# Minibinder design against bacterial 6-carboxy-5,6,7,8-tetrahydropterin synthase

The target is a bacterial 6-carboxy-5,6,7,8-tetrahydropterin synthase.

Target sequence: MILVRKYSFQAARKLTKIAPDHICANLHGHTFHITIRIEGPINKKNDFVMDFYDIDKIFNKSVFNLLDHKYLNDIKGLESPTTENLAKWIWNKLVKKLPILKEVNVFENDVYGCVYKGD

Starting minibinder sequence: QSPLSAAISSTARLIVQLLKLLPEDEQAEPQQEVGRKMADVDDDDEAEAASFLAYLQETLAEVVAAVEKHRNQ

Predicted structure:
Amino acid sequence: MILVRKYSFQAARKLTKIAPDHICANLHGHTFHITIRIEGPINKKNDFVMDFYDIDKIFNKSVFNLLDHKYLNDIKGLESPTTENLAKWIWNKLVKKLPILKEVNVFENDVYGCVYKGD
Amino acid sequence: QSPLSAAISSTARLIVQLLKLLPEDEQAEPQQEVGRKMADVDDDDEAEAASFLAYLQETLAEVVAAVEKHRNQ
Repeated sequence: MILVRKYSFQAARKLTKIAPDHICANLHGHTFHITIRIEGPINKKNDFVMDFYDIDKIFNKSVFNLLDHKYLNDIKGLESPTTENLAKWIWNKLVKKLPILKEVNVFENDVYGCVYKGD
Repeated sequence: QSPLSAAISSTARLIVQLLKLLPEDEQAEPQQEVGRKMADVDDDDEAEAASFLAYLQETLAEVVAAVEKHRNQ
């Protein structure tokens, strides 16, 4: 069974390895939409894979509280905060506490995002 | 990441990987309990982290024994 949990946070960033006249080379605020997928068997004693409360505790401590209302470029490992690097950073924080993690999606808008499944 | 926190993470990952070698009805409860405890542990408390690592190491030994029992059928 695959569980899906969605989160969002707001943060500021600028992209530092692109053309200076690119719009993202300037400081900008963003709402980031995160989806995580976990996989495991249903426990017949309680009919669920994992309590969403426990998933949310892990996400809040490992990701939300570190990124929300922050300037991403000041965070270790996010000095170049592309969507791709953000997805990898989030994966690396979550997988240490959530070994059944299968996928992290990061969407910046309804147009595009990144899907990361680990290395 | 502290040596204890790293050991907790790697031991929990190994438990989950080995549980996949068991029938699904034997995987679910141990995996769910490890997940619940991982959500609760304070890695910054050295005594709590050490106690939790001991719990994971015992759990790992039990899973290894269960996997070996299934392989000897």

All structures and binding effects described here are computed predictions, and none has been measured.

Trial 1. Changing the binder's S to D at position 9 and A to W at position 28 is predicted to be very harmful compared with the starting design, which serves as the first reference. S9, in the first helix, lies against target K96 and hydrogen-bonds to its backbone. A28, in the second helix, fits against target P41 and N43. The variant has no reliable bound model, so its contacts are unknown. Aspartate may be unable to replace the serine hydroxyl as a hydrogen-bond donor, or tryptophan may need more room than alanine leaves.

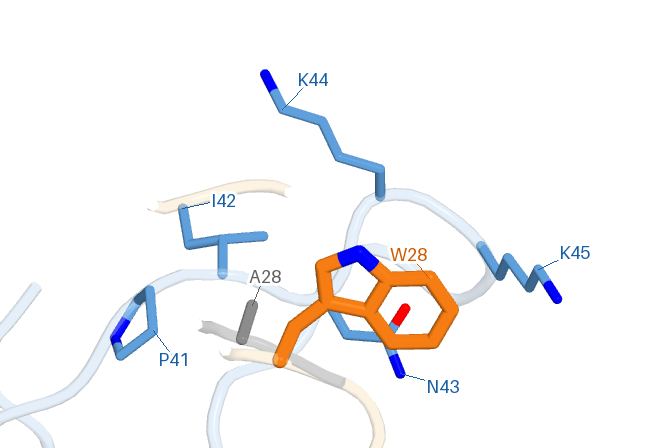
A to W at binder position 28 beside target P41, N43 and K45, with the old side chain gray, the new one orange and target residues blue. These views use one predicted model apiece and draw its polar contacts as dashes; the description keeps to bonds found in a majority of the models.

Trial 2. With Q to E at position 31 and Q to P at position 32, the modelled interaction gets much weaker. In the reference, binder Q31 rests on target I100, while Q32 hydrogen-bonds to target N43 and N46 and to the backbone of F48 and V49. No dependable pose emerges for the variant. Proline cannot reproduce that network and tends to disrupt a helix, while glutamate would put a charge beside a hydrophobic residue. Either could account for the loss.

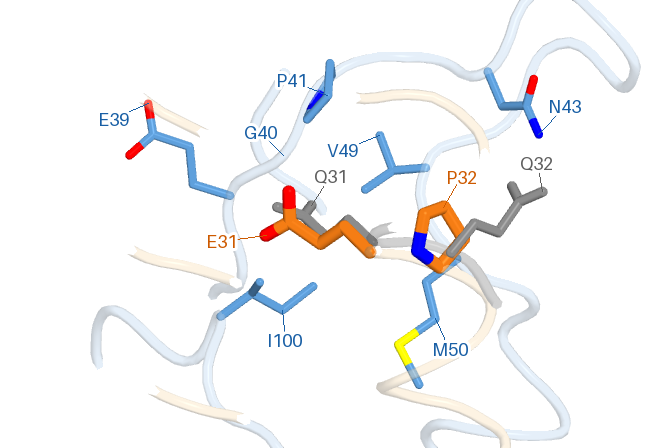
Q to E at position 31 and Q to P at position 32, laid onto the reference pose near target P41, N43, V49 and I100.

Trial 3. E to R at position 24 together with E to K at position 29 is predicted to be harmful. Binder residue 24 only grazes target P41 in either form. E29, however, packs against target K45 and forms a salt bridge with it, whereas K29 sets one positive charge near another. Trading attraction for repulsion is the likeliest explanation, although the arginine may contribute.

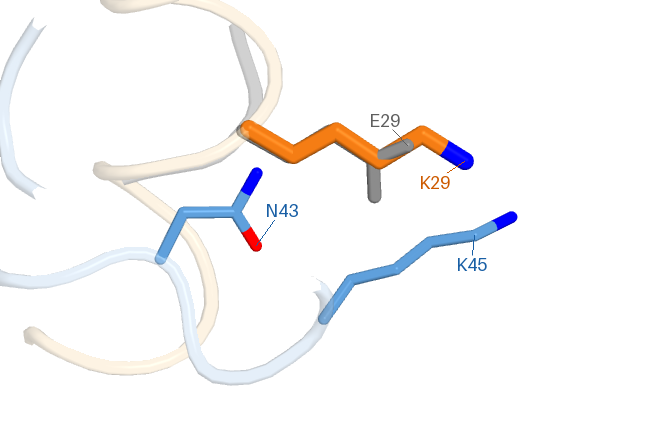
E to K at position 29, with target N43 and K45.

Trial 4. The changes are A to Y at position 28, A to D at position 39 and D to W at position 43, and the modelled interaction gets far weaker. In the reference, the binder's A28 sits against target P41 and N43, its A39 against target D54 and I58, and its loop residue D43 pairs with target K97. The variant cannot be placed with confidence. Tyrosine may crowd its site, D39 would face a like charge on target D54, and tryptophan cannot form the salt bridge.

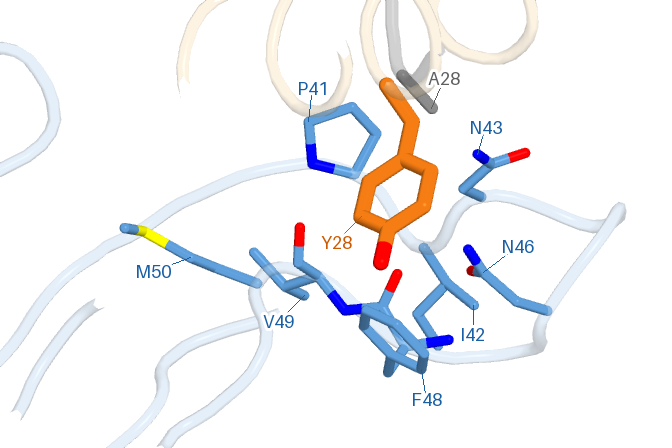
A to Y at position 28, laid onto the reference pose near target P41, N43 and F48.

Trial 5. R to Q at position 13 and Q to I at position 31 are together predicted to be helpful. Binder R13 merely brushes target P99, but Q13 hydrogen-bonds to the backbone of target V95. I31 keeps the contact with target I100 and adds one with P41, and neighboring binder Q32 now also packs against target V49. Isoleucine plausibly suits this nonpolar patch better than a polar amide, though the trial does not separate the two changes. Both are carried into the new reference.

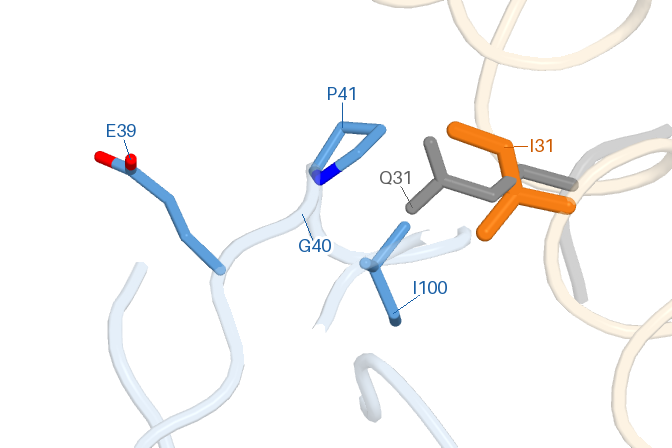
Q to I at position 31, with target P41 and I100.

Trial 6. The modelled interaction gets weaker with V to L at position 16 and E to Y at position 29. Binder L16 covers target P99 and I100 just as valine does. Y29 gives up the salt bridge and packing with target K45 for a glancing contact with N43, and binder Q13 loses its hydrogen bond to target V95. The missing charge pair is a plausible cause, but the longer leucine could also be nudging the first helix.

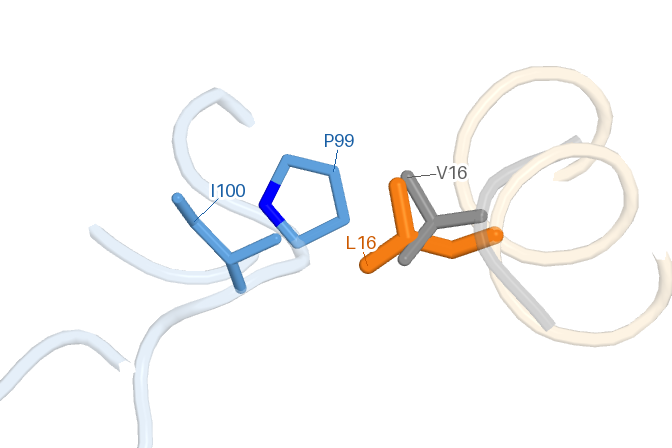
V to L at position 16, with target P99 and I100.

Trial 7. Pairing E to R at position 24 with D to Q at position 42 is predicted to be harmful. Binder R24 now packs against target P41, and loop residue 42 stays at the fringe of target K61 in both forms. These contacts do not explain the decline. Both changes make the binder less negative, which may be unfavorable against a lysine-rich surface.

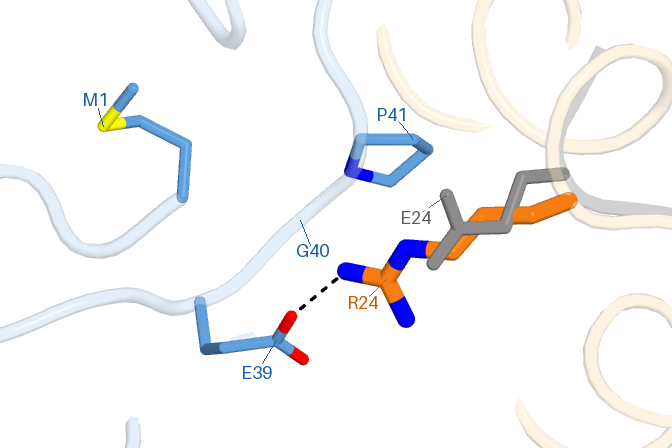
E to R at position 24, with target E39, G40 and P41.

Trial 8. S to T at position 10 and H to Y at position 70 are predicted to be harmless, with no real gain. These binder positions, in the first and third helices, make no lasting contact with the target before or after. The reference stays as it is.

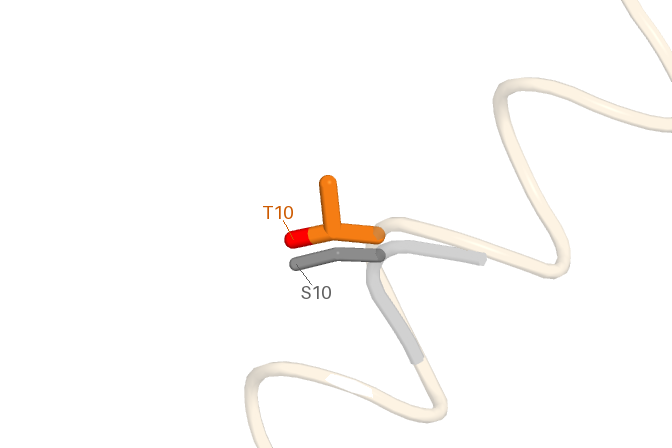
S to T at position 10, with no target residue near enough to draw.

Trial 9. With M to F at position 38 and D to E at position 40, the modelled interaction gets stronger. Binder M38 lies against target K97, whereas F38 also reaches I58, and the binder backbone at positions 38 and 39 now hydrogen-bonds to target K61. The ring probably fills the space between the isoleucine and the lysine's hydrocarbon stem more fully. E40 only skims target K57 and K61, giving up D40's salt bridge with K57 but also its repulsive approach to target D54. Binder E24 also settles against target P41. Either change may contribute, and both join the reference.

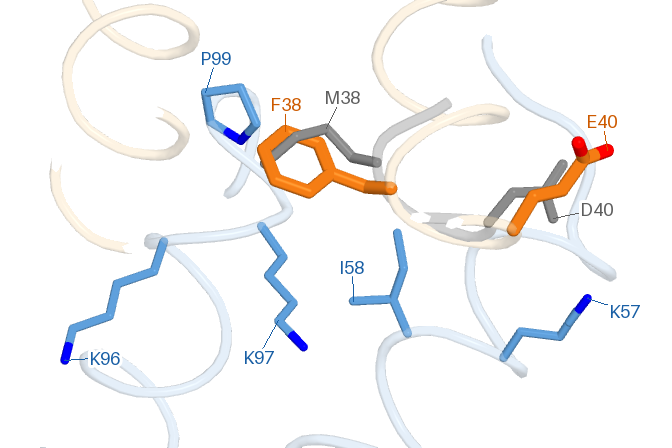
M to F at position 38 and D to E at position 40, with target K57, I58 and K97.

Trial 10. E to N at position 40, V to K at position 64 and H to Y at position 70 are predicted to be helpful as a set. Binder N40 replaces glutamate's loose contacts with a hydrogen bond to target K57, and a neutral amide can do so without being repelled by nearby target D54. Positions 64 and 70, in the third helix, remain off the interface. That suggests N40 as the source of the gain, though it is not tested alone. The reference takes on all three.

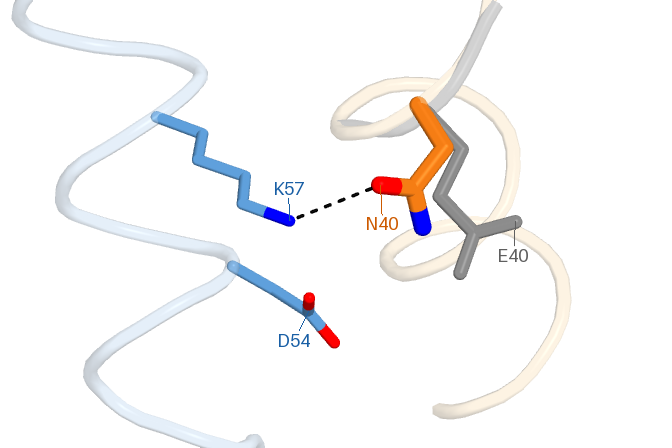
E to N at position 40, with target D54 and K57.

Trial 11. Changing E to A at position 29 and A to L at position 39 makes the modelled interaction much weaker. In the reference, binder E29 pairs with target K45, and A39 nestles against target D54, K57 and I58. The variant yields no trustworthy pose. Alanine cannot keep the salt bridge, and leucine may be too large where the binder and target helices meet.

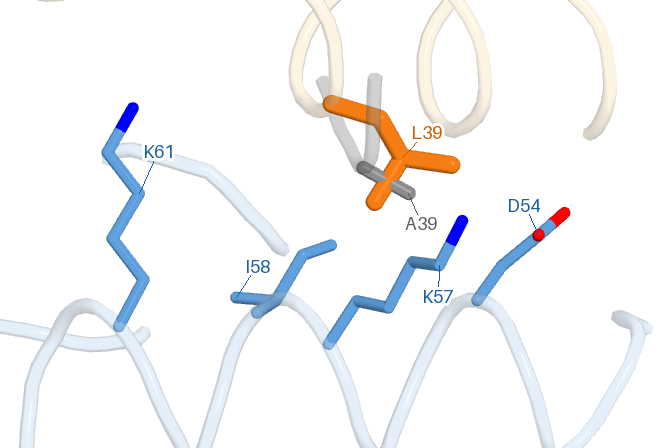
A to L at position 39, with target D54, K57, I58 and K61.

Trial 12. Q to E at position 17, A to K at position 47 and E to K at position 62 leave the modelled interaction essentially unchanged. None of these binder residues, old or new, touches the target consistently, which probably explains why the altered charges are tolerated. They are not carried forward.

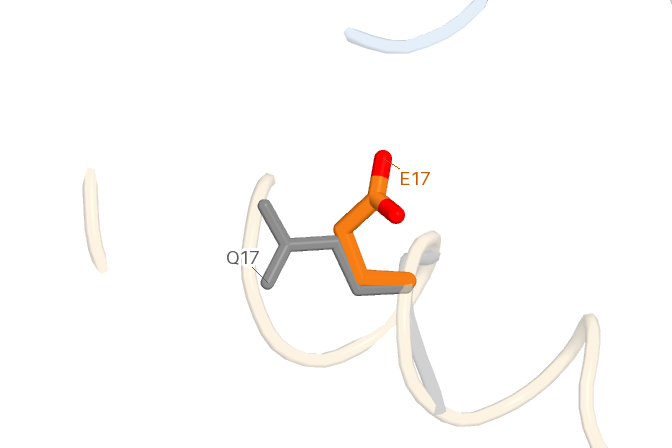
Q to E at position 17, with no target residue within drawing range.

Trial 13. Q to R at position 13 combined with D to K at position 43 is predicted to be harmful. By now, binder Q13 in the reference only grazes target V95, K96 and P99, and R13 likewise just brushes P99. The larger difference is in the loop, where binder K43 leaves the target and D43's salt bridge with target K97 disappears. The backbone hydrogen bond from binder F38 to target K61 goes too. The charge reversal looks the more likely cause.

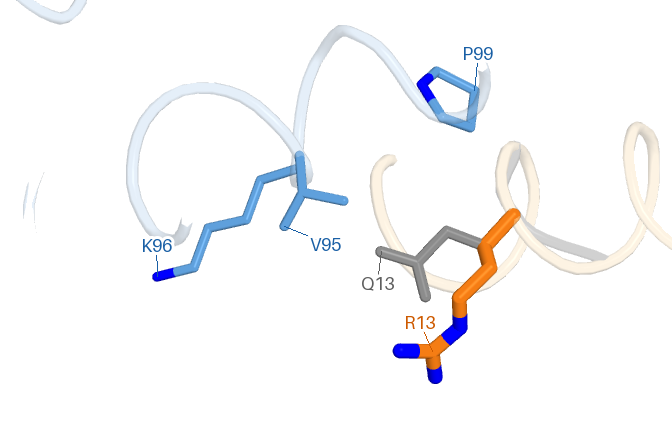
Q to R at position 13, with target V95, K96 and P99.

Trial 14. S to E at position 10, Q to R at position 13 and E to K at position 62 are predicted to be harmless overall, and are not adopted. Binder positions 10 and 62 stay clear of the target, R13 again skims target P99, and binder R36 gains a salt bridge with target D51. Since R13 is tolerated here, the loss in trial 13 probably comes from position 43, and the gain in trial 5 may owe more to I31.

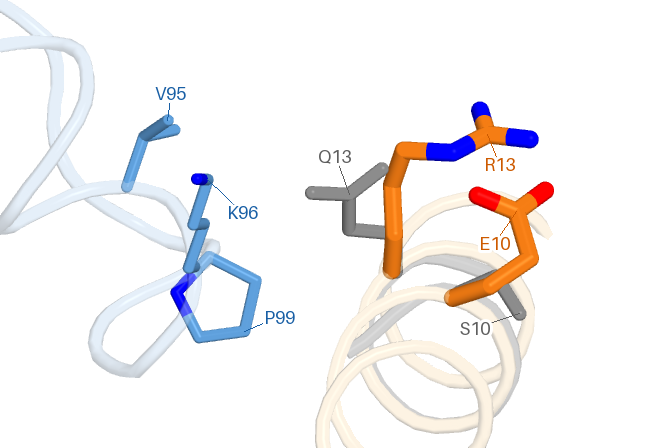
S to E at position 10 and Q to R at position 13, with target V95, K96 and P99.

Trial 15. When I to Q at position 31 and F to M at position 38 restore the starting residues, the modelled interaction gets weaker. Binder Q31 keeps target I100 but loses P41, and M38 keeps target K97 but loses I58. Binder Q32 and A39 stop packing against target V49 and K57 respectively, and the backbone at 38 and 41 no longer bonds to target K61. New packing of binder Q13 on target P99 does not compensate. This supports I31 and F38 as a pair, without showing which matters more.

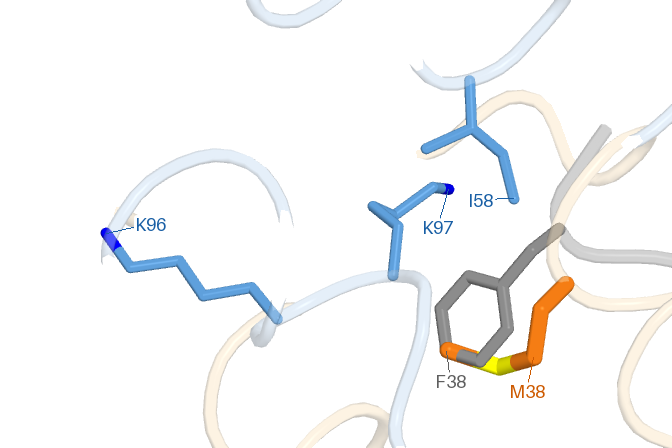
F to M at position 38, with target I58, K96 and K97.

Trial 16. F to W at position 38 and N to Q at position 40 are predicted to be strongly harmful. Binder W38 lies against target K96 and K97, losing both I58 and the backbone hydrogen bond to K61. Q40 only brushes target K57 and K61, without asparagine's hydrogen bond. Each change keeps the general chemistry but adds size, which suggests that this end of the helix needs a precise fit.

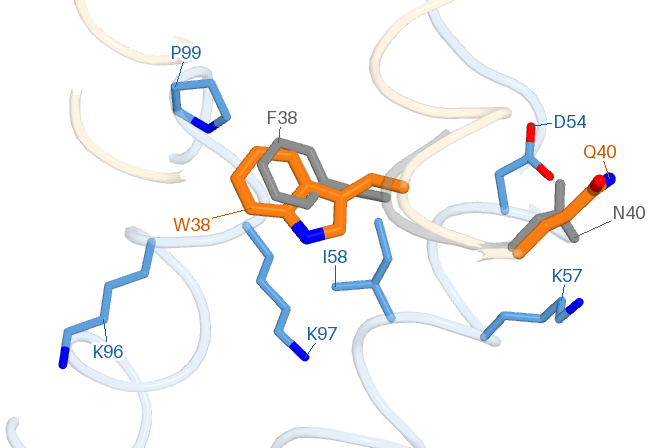
F to W at position 38 and N to Q at position 40, with target D54, K57, I58, K96 and K97.

Trial 17. With K to W at position 20 and E to Y at position 24, the modelled interaction gets weaker. Binder W20 removes a like-charge approach to target K102 but makes only slight contact with target E39, G40 and K102. Y24 packs against target P41 as glutamate does, while binder D25 gains a salt bridge with target K44 and binder Q27 packs against P41. The contacts do not account for the decline, and the rings may simply be too exposed to help.

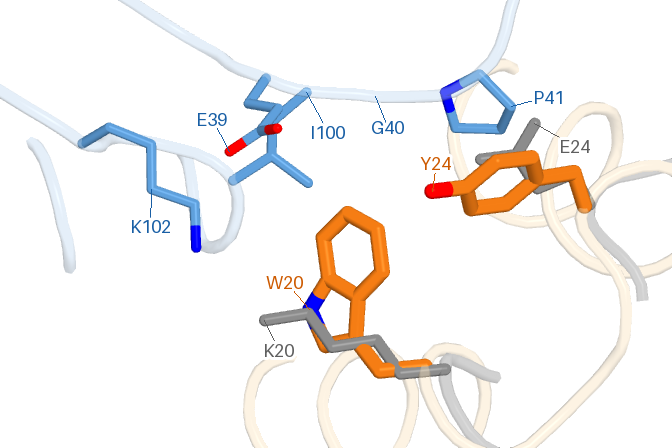
K to W at position 20 and E to Y at position 24, with target E39, P41 and K102.

Trial 18. E to M at position 29, F to I at position 38 and A to I at position 39 are predicted to be very harmful. Binder M29 loses target K45 and only grazes N43. I38 keeps target K97 but loses I58, while I39 contacts target M50 and D54 instead of sitting against K57 and I58. Backbone hydrogen bonds at binder positions 38 and 41 switch from target K61 to K97. Binder S9 loses its hydrogen bond to target K96, and R36 its packing on target D54, though Q13 gains packing on target P99. Such widespread rearrangement suggests that the branched side chains push the second helix out of place, on top of the lost salt bridge.

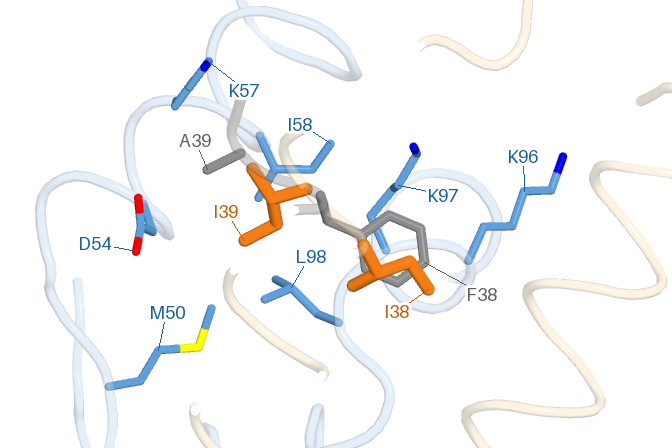
F to I at position 38 and A to I at position 39, with target M50, D54, I58 and K97.

The best design is the reference from trial 10, whose modelled interaction is much stronger than that of the starting design. It carries Q13, I31, F38, N40, K64 and Y70.

Final sequence: QSPLSAAISSTAQLIVQLLKLLPEDEQAEPIQEVGRKFANVDDDDEAEAASFLAYLQETLAEVKAAVEKYRNQ

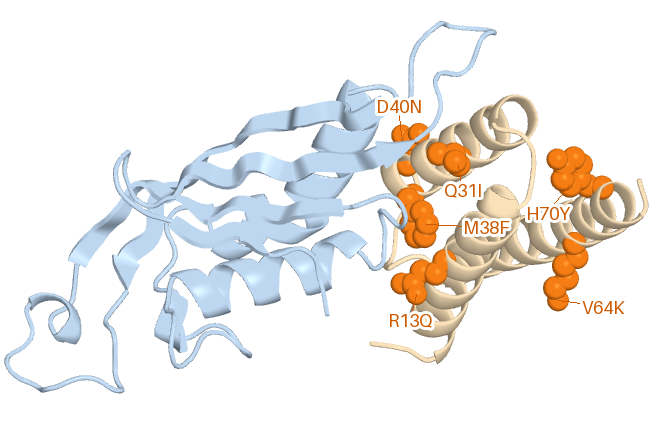
The final complex, with the target pale blue, the binder pale orange and side chains that differ from the start shown as orange spheres.

The predictions favor a binder whose second helix carries most of the interface, with nonpolar side chains of well-matched size. They favor isoleucine at 31 against target P41 and I100, phenylalanine at 38 against target I58 and K97, and small alanines at 28 and 39. The first helix adds V16 against target P99 and I100.

Around this packing, the favored polar residues are binder Q32, bonding to target N43, N46 and the F48 and V49 backbone; S9, bonding to the target K96 backbone; and a short, neutral N40, bonding to target K57. Binder E29 and D43 supply acids for target K45 and K97, and R36 pairs with target D54.

The predictions disfavor losing the acid at 29 or 43, placing proline at 32, enlarging 28, 39 or 40, and replacing F38 with methionine, isoleucine or tryptophan. Arginine at 24 and aromatics at 20 and 24 also appear only in variants predicted to be weaker. Because every trial combines changes, these preferences for individual residues remain inferences. Binder positions 10, 17, 47, 62, 64 and 70 lie off the interface and appear to tolerate the changes tried.